Editing a nanobody against a Streptomyces ribonuclease III

The target is a Streptomyces protein of the ribonuclease III family, a group of enzymes that cut double-stranded RNA. The sequence used here may cover just one of its domains.

Target: MLDVSVAPETLARALTHRSYAEAHEVPDNEPLMALGDAVLGLVATETLFRNHPDLTKGELPRLRARMVNSITLARIARGVGLGRHVRISADEEAENGRDKPSVLADVLEAVVGAVCADQGRDAAVELVHRLFDPLVELTGAHQDDEPARTKSQRPARPNRSAQRHRRSGA

The binder is a nanobody of 118 residues, numbered sequentially along the chain rather than by an antibody scheme.

Starting nanobody: QVQLVETGGGLVQAGGSLRLSCATSGFDLGDNINGWYRQAPGKERELVASIITLNITAYADSVKGRFTISRDNAKNTISLEMNSLKPDDTAVYYCNIEEPIYGVTQNWGQGTQVTVSS

A model of the two together, with the target as the first chain:
């Protein structure tokens, strides 16, 4: 089990989307996002270098971008329930902000950045590996545009989803 | 409805240990920020420890290395293991669940007294 601890103010900041920060005049998570993005990029690059040592000059950046783009990060954040922890404004909540890929990707990056800032790079790298190991297996075996040709293990993508909102129709 | 009930407080000598437990109902612990706060007489309530998904934790500087927060989602329990207790740890300890959805709602237990004698 990854045993990760961060300072309370750093964790709270990582969970604070700019919409909430602007409404309450508190610091947002953007500097932590930047740090987290750097860690994610490092891990993605190392993984590709180790697993595909023959990549050409242009292939590495393209594959890295596929591993750490907003859609991928949002899927990971959604899978671990991170969106429920983020603080967003009431207006953003009304626009279903907790399920927006940009909000989800931002908070995942910020949490990685918070671990890096407080516990150092090795701890952040371990967190990233834990977050990505199940996705690497799924992505490697099943791309969203592949017509299921090698999909002996067909993830029906249950995602199970999606917690229904709790708003009542009354 | 929702409930948070703390147990495990009491009187202990300095250097001793206690384990606080918070029985919860009406929550999905994995979906929320779970924590322990404390309030000493004449002081404001302060965060002691919190835990979110992936078991990412946060501790007040004054308790790092001595206290450990944990949770058991199957038993709906949040725990605080307190070691190497000091008289300055004397306070009422509160279990807390923070629901960030819909504008951040704090849910509190009634508290349990911890008294550390010298």

The site combined the target's N-terminal strand (V4 to V6), helical residues such as P8, L11, L15 and L131, and the stretch from V80 to R87. At the outset, the nanobody's CDR2 loop ran along the strand and reached V80 and H85. Its D31, in CDR1, formed a salt bridge with target R84, while CDR3 lay against target H85 and R87.

All structures and outcomes here were computed, with none measured by experiment. A script chose the edits, and each design was built on and compared with the best one so far, called the template. Edits always refer to nanobody residues.

The first design, I52L/Y59K, was predicted to bind worse. Both edits were in CDR2, where I52 had nestled against target L11 and H85, and Y59 had rested on target S5. Leucine moves a branch point and lysine replaces a ring with a flexible, charged chain. The complex could not be modelled reliably, and either edit could have been responsible.

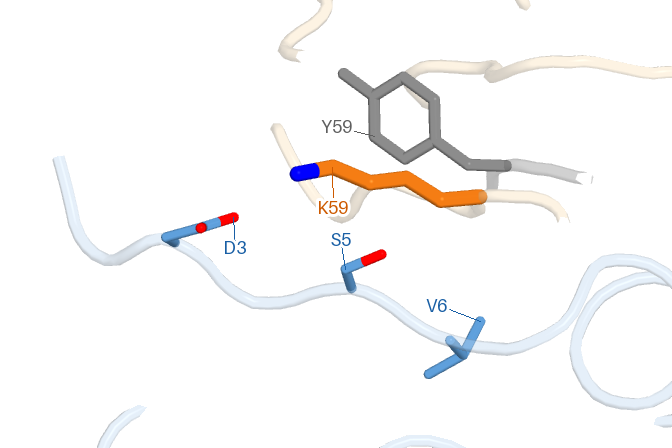
Y59K near target D3, S5 and V6, with the old side chain in gray, the new one in orange and target residues in blue. These views use one predicted model apiece and draw its polar contacts as dashes; the text follows the consensus of the predictions, so the two can differ.

With P100G, in CDR3, predicted affinity decreased. The proline had leaned on target H85, and the variant had no dependable placement. Glycine removes the ring and frees the backbone, and in this loop, with isoleucine next door, that freedom apparently did not make up for the lost contact.

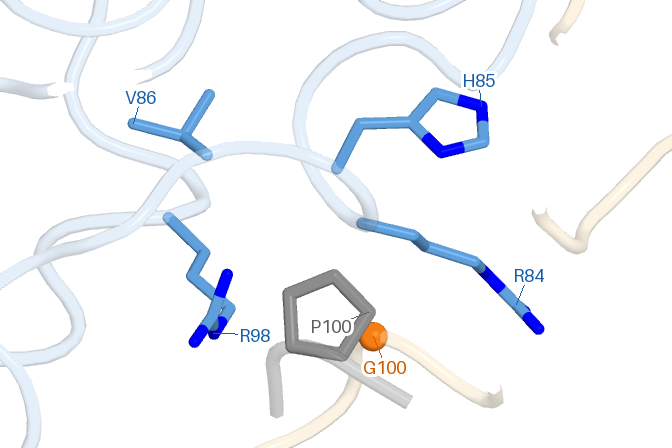
P100G with target R84, H85, V86 and R98.

T53P, in CDR2, was computed to be unfavorable. The threonine had donated a hydrogen bond to the backbone of target V80, touched L82 and H85, and bonded to H85 through its own backbone. Proline has neither a hydroxyl nor a backbone NH, which may have mattered in this arrangement, although the new geometry was uncertain.

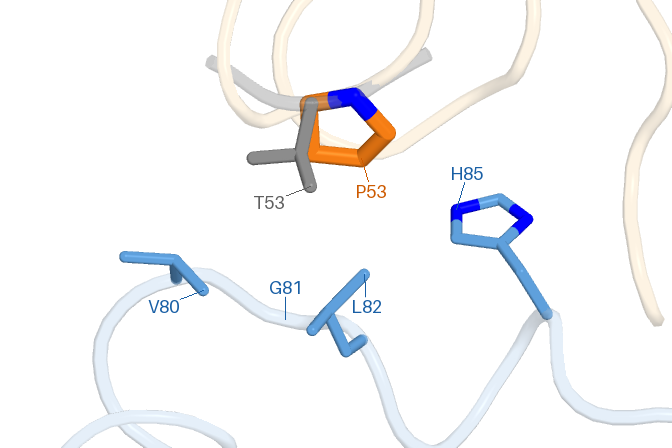
T53P with target V80, G81, L82 and H85.

The pair T53I/I101Y was disfavored by the calculation. Isoleucine kept the branched shape of T53 but lacked the hydroxyl that had reached target V80. In CDR3, I101 had only grazed target E93 and R98, and tyrosine put a large ring there. No trustworthy model emerged to separate the two effects.

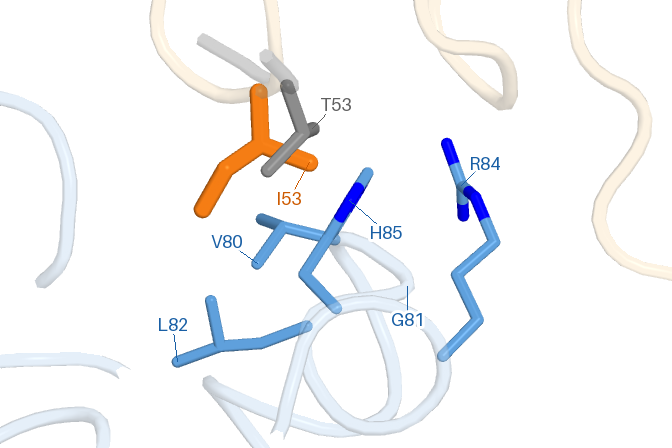
T53I with target V80, G81, L82, R84 and H85.

T53P/I101Y was predicted to destabilize the complex. Again the binding arrangement was unresolved. Nothing suggested that a tyrosine at 101 could compensate for removing the threonine's hydrogen bond to target V80, so the starting nanobody remained the template.

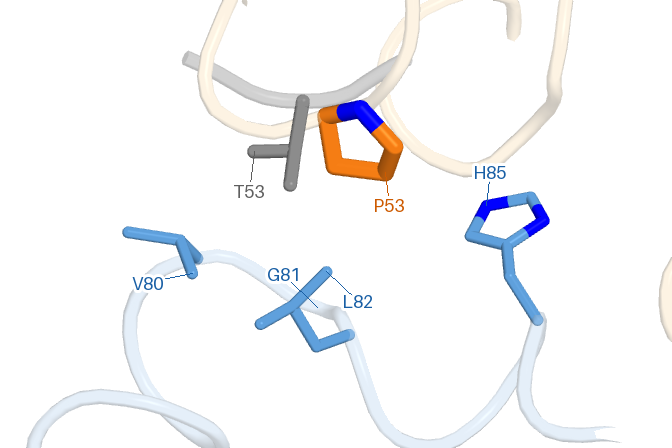
T53P, from the design paired with I101Y, beside target V80, G81, L82 and H85.

I101Q was predicted to bind better. Where isoleucine had hardly reached the target, glutamine settled against R98. A flexible, polar side chain plausibly suits this charged patch better than a branched hydrocarbon does. Elsewhere, nanobody V104 gained contact with target Y20, while nanobody T57 lost a backbone hydrogen bond to target S5. This design became the template.

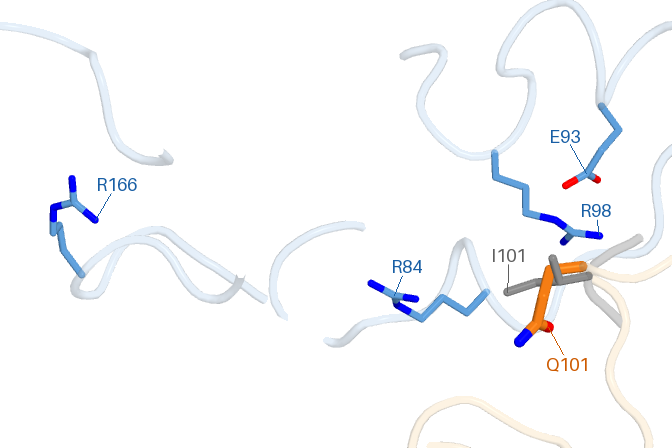
I101Q with target R84, E93, R98 and R166.

When T53P was made on the Q101 template, predicted affinity decreased sharply. The threonine still held the target's V80 backbone and H85 in that template, and the proline variant could not be positioned with any certainty. Glutamine at 101 had apparently not made those interactions dispensable.

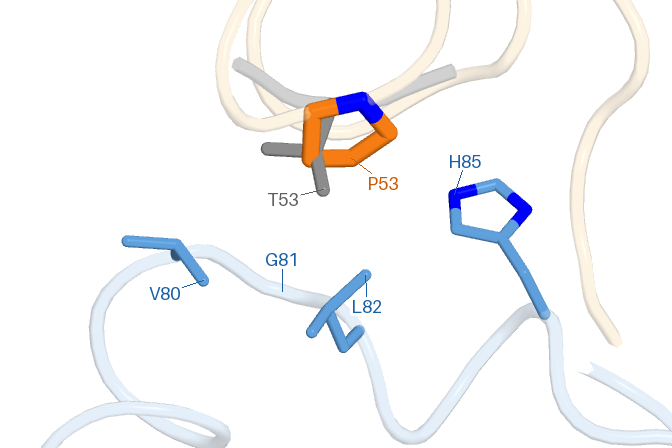
T53P on the Q101 template, with target V80, G81, L82 and H85.

I52L alone was predicted to bind much worse. I52 had been fitted among target L11, L15 and H85, and the leucine version gave no convincing complex. The two residues are equal in size and both hydrophobic, so the likely issue was shape: isoleucine branches close to the backbone, leucine one carbon farther out. This edit may also have been enough to explain the first design's result.

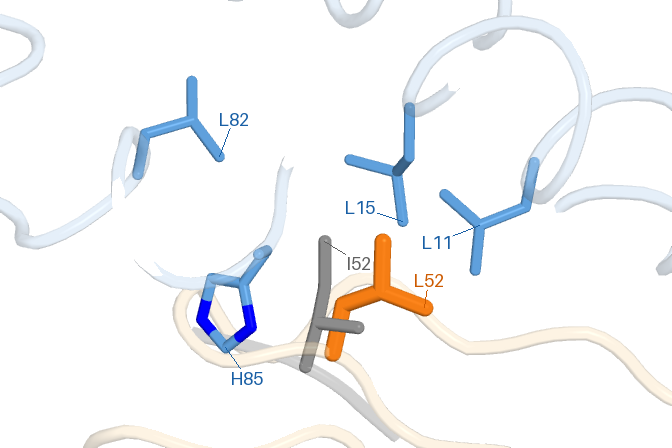
I52L laid onto the template's pose, with target L11, L15, L82 and H85.

P100G, now beside Q101, was favored by the calculation. Proline had touched target H85 and made a backbone hydrogen bond to R98. Glycine instead bonded to H85 through its backbone, and the whole nanobody shifted. Its D31 gained a backbone hydrogen bond to H85, L54 reached target L127, and T57 recovered its bond to target S5. In exchange, I52 left target L15 and H85, and T53 lost its backbone bond to H85.

The same edit had been disfavored beside I101, which suggests that the freed loop needed a suitable neighbor to settle. The template now carried G100 and Q101.

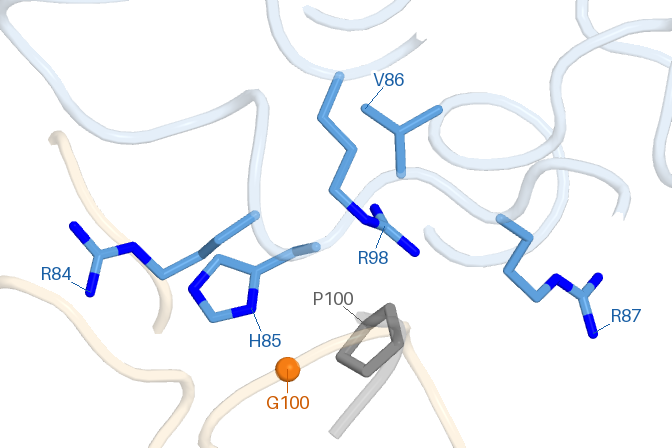
P100G on the Q101 template, with target R84, H85, V86, R87 and R98.

N55G, in CDR2, was computed to be strongly unfavorable. The asparagine had merely brushed target D3 and V4, yet without it the complex could not be modelled reliably. The contacts do not explain so large an effect, though N55 may have helped to shape the loop.

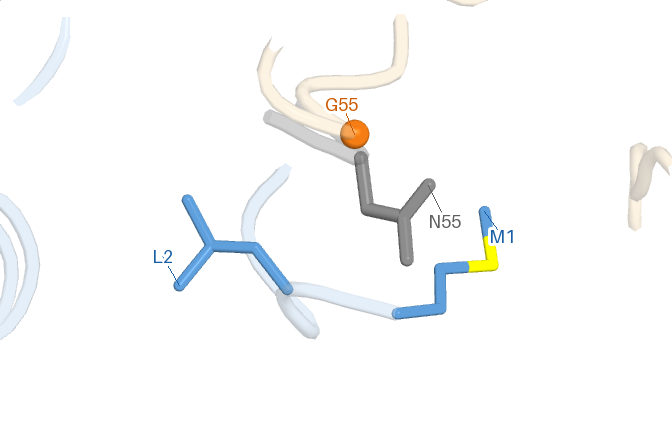
N55G near target M1 and L2.

T53P/Q101A was predicted to stabilize the complex. Position 53 gave up its hydrogen bond to target V80 and its contacts with V80 and L82, and the proline lay against H85 instead. At 101, glutamine had been hydrogen bonding to target R98 and the backbone of I88. Alanine lost those bonds but kept the backbone pairing with target R84 and the contact with R87. Nanobody L54 also moved off target L127.

Proline may have become acceptable because the earlier shift had already broken the backbone bond between T53 and H85. Neither edit was tested alone on this template, so neither can take the credit. Both were carried forward, along with G100.

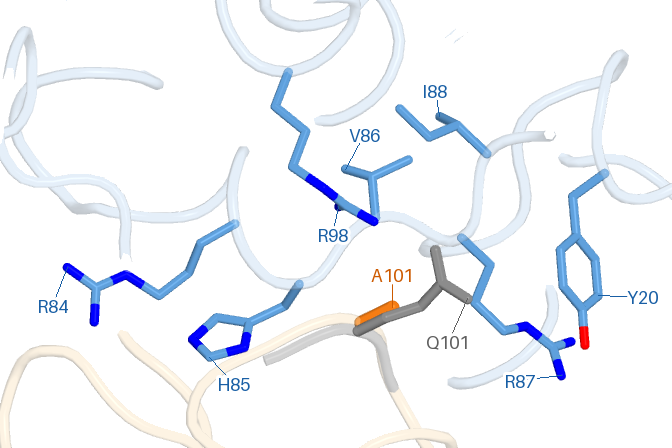
Q101A with target Y20, R84, H85, V86, R87, I88 and R98.

I33F, in CDR1, was predicted to destabilize the complex severely. The isoleucine had sat against target H85, which was also surrounded by nanobody D31, P53 and G100. A rigid phenyl ring probably found no room there, although the variant's structure was too uncertain to confirm a clash.

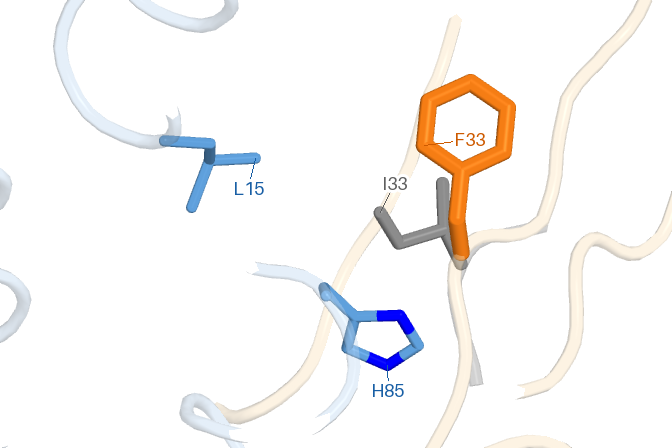
I33F laid onto the template's pose, with target L15 and H85.

A101S lowered the predicted affinity. Serine preserved the backbone pairing with target R84 and added hydrogen bonds to R98 and the V86 backbone, while nanobody P53 gained contact with target V80 and L82. However, the alanine's contact with target R87 disappeared. Polar groups must shed water to form such bonds, and here the trade may not have paid. A101 stayed in the template.

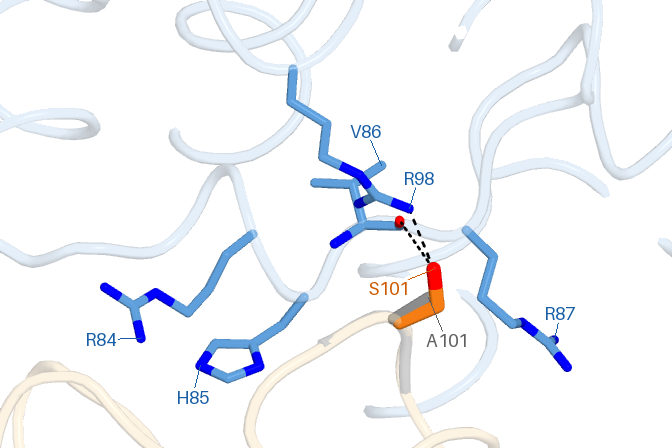
A101S with target R84, H85, V86, R87 and R98.

G100F was heavily disfavored by the calculation. Glycine had brought its backbone within hydrogen-bonding distance of target H85, and phenylalanine left the binding mode undefined. Bulk at this position, or the loss of glycine's backbone freedom, probably prevented that close approach.

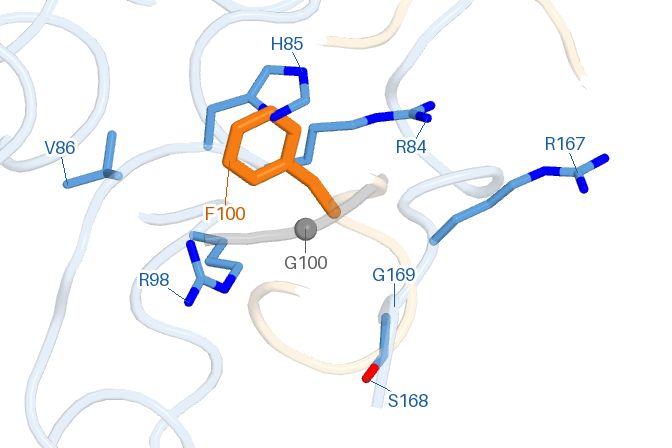
G100F laid onto the template's pose, with target R84, H85, V86, R98, R167, S168 and G169.

P53G/Y59I was predicted to bind worse. Glycine lost the proline's contact with target H85 and only skimmed V80 and G81. At 59, isoleucine touched target S5 and paired its backbone with V6, where tyrosine had been peripheral. The nanobody shifted, moving I52 from target L11 to L15 and H85. Its L54 lost target L131 while gaining a backbone bond with L2, and its I56 lost target V6. The lost hydrophobic contacts may have outweighed the new bonds, but the cost cannot be assigned to one edit.

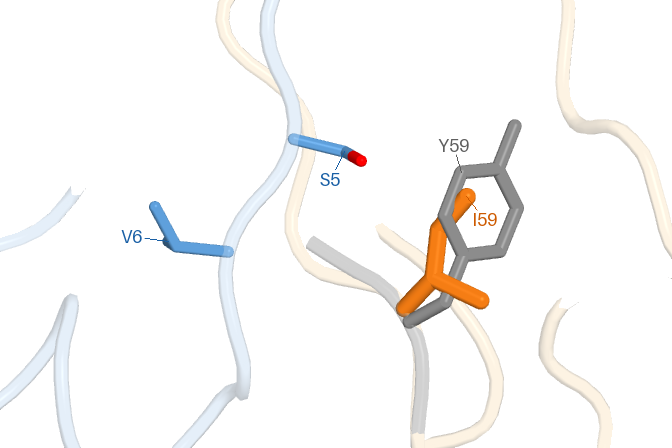
Y59I with target S5 and V6, the old binder laid onto the new pose.

E99Q, in CDR3, left predicted affinity essentially unchanged. Glutamate and glutamine both made only glancing contact with target R84 and H85, so the negative charge seemed to contribute little despite the nearby arginine. The template kept E99.

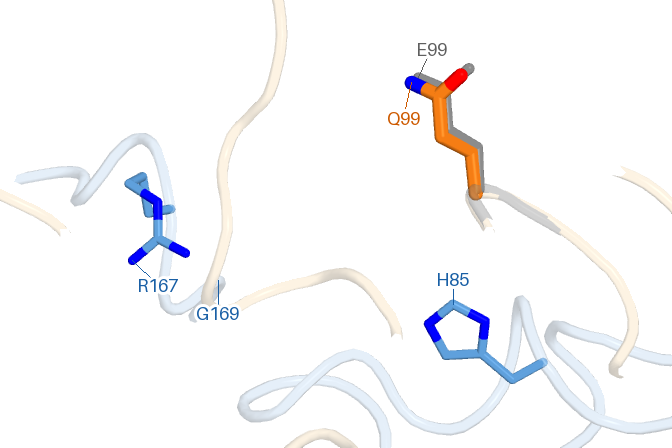
E99Q with target H85, R167 and G169.

D31W was computed to be about neutral. Tryptophan retained the backbone hydrogen bond to target H85 and spread across V80, G81 and R84. Nanobody L54 also gained a backbone bond to target R130, and I56 reached target L127. Why these additions brought no benefit is unclear from the contacts, and the edit was not adopted.

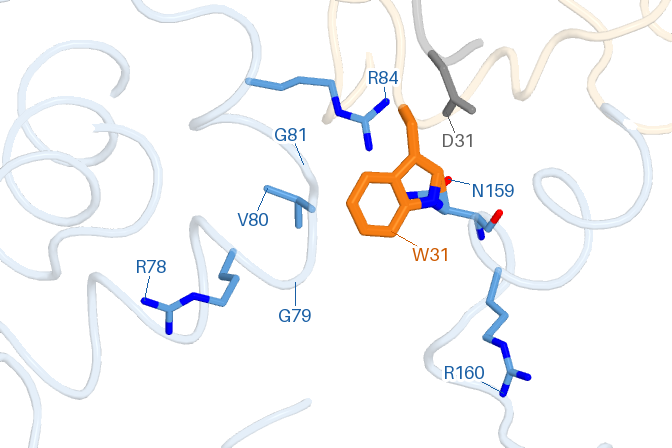
D31W with target R78, G79, V80, G81, R84, N159 and R160.

The best design overall was the T53P/Q101A variant, which differed from the start by T53P/P100G/I101A. It was predicted to bind far better than the starting nanobody, with moderate confidence in the modelled interface.

Final nanobody: QVQLVETGGGLVQAGGSLRLSCATSGFDLGDNINGWYRQAPGKERELVASIIPLNITAYADSVKGRFTISRDNAKNTISLEMNSLKPDDTAVYYCNIEEGAYGVTQNWGQGTQVTVSS

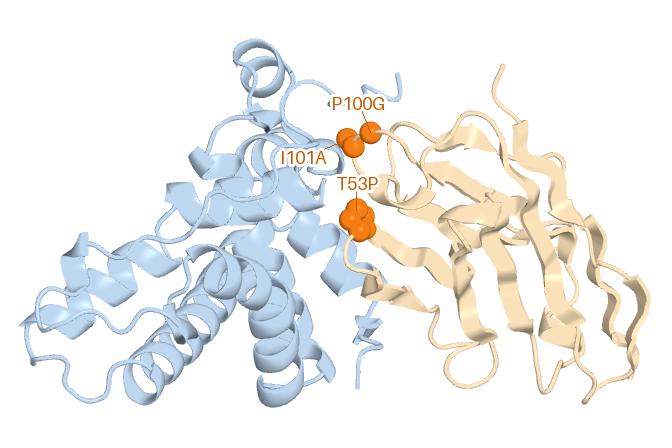
The final complex, with the target in pale blue, the nanobody in pale orange and the side chains that differ from the start as orange spheres.

The predictions favor a binder that surrounds target H85, with backbone hydrogen bonds from positions 31, 100 and 102 and compact nonpolar side chains at I33 and P53. In CDR3 they favor glycine at 100 followed by alanine, whose backbone pairs with target R84 while it rests against R87. Nanobody Y102 covers target A12, L15 and R87, and N32 hydrogen bonds to R84, though neither was varied.

On the other side of the site, the modelled interface relies on nanobody T57 pairing with the target's V4 to V6 strand. Hydrophobic side chains surround that pairing: I52 on target L11, L54 on V80 and L131, I56 on V6, and L47 and A58 on P8.

The calculations argue for keeping N55 and avoiding phenylalanine at 33 or 100, leucine at 52 and serine in place of A101. Extra bulk at 31 and removal of the charge at 99 offer no predicted gain. G100 and P53 are best treated as part of a set with residue 101, since each was disfavored when placed alone in the starting nanobody.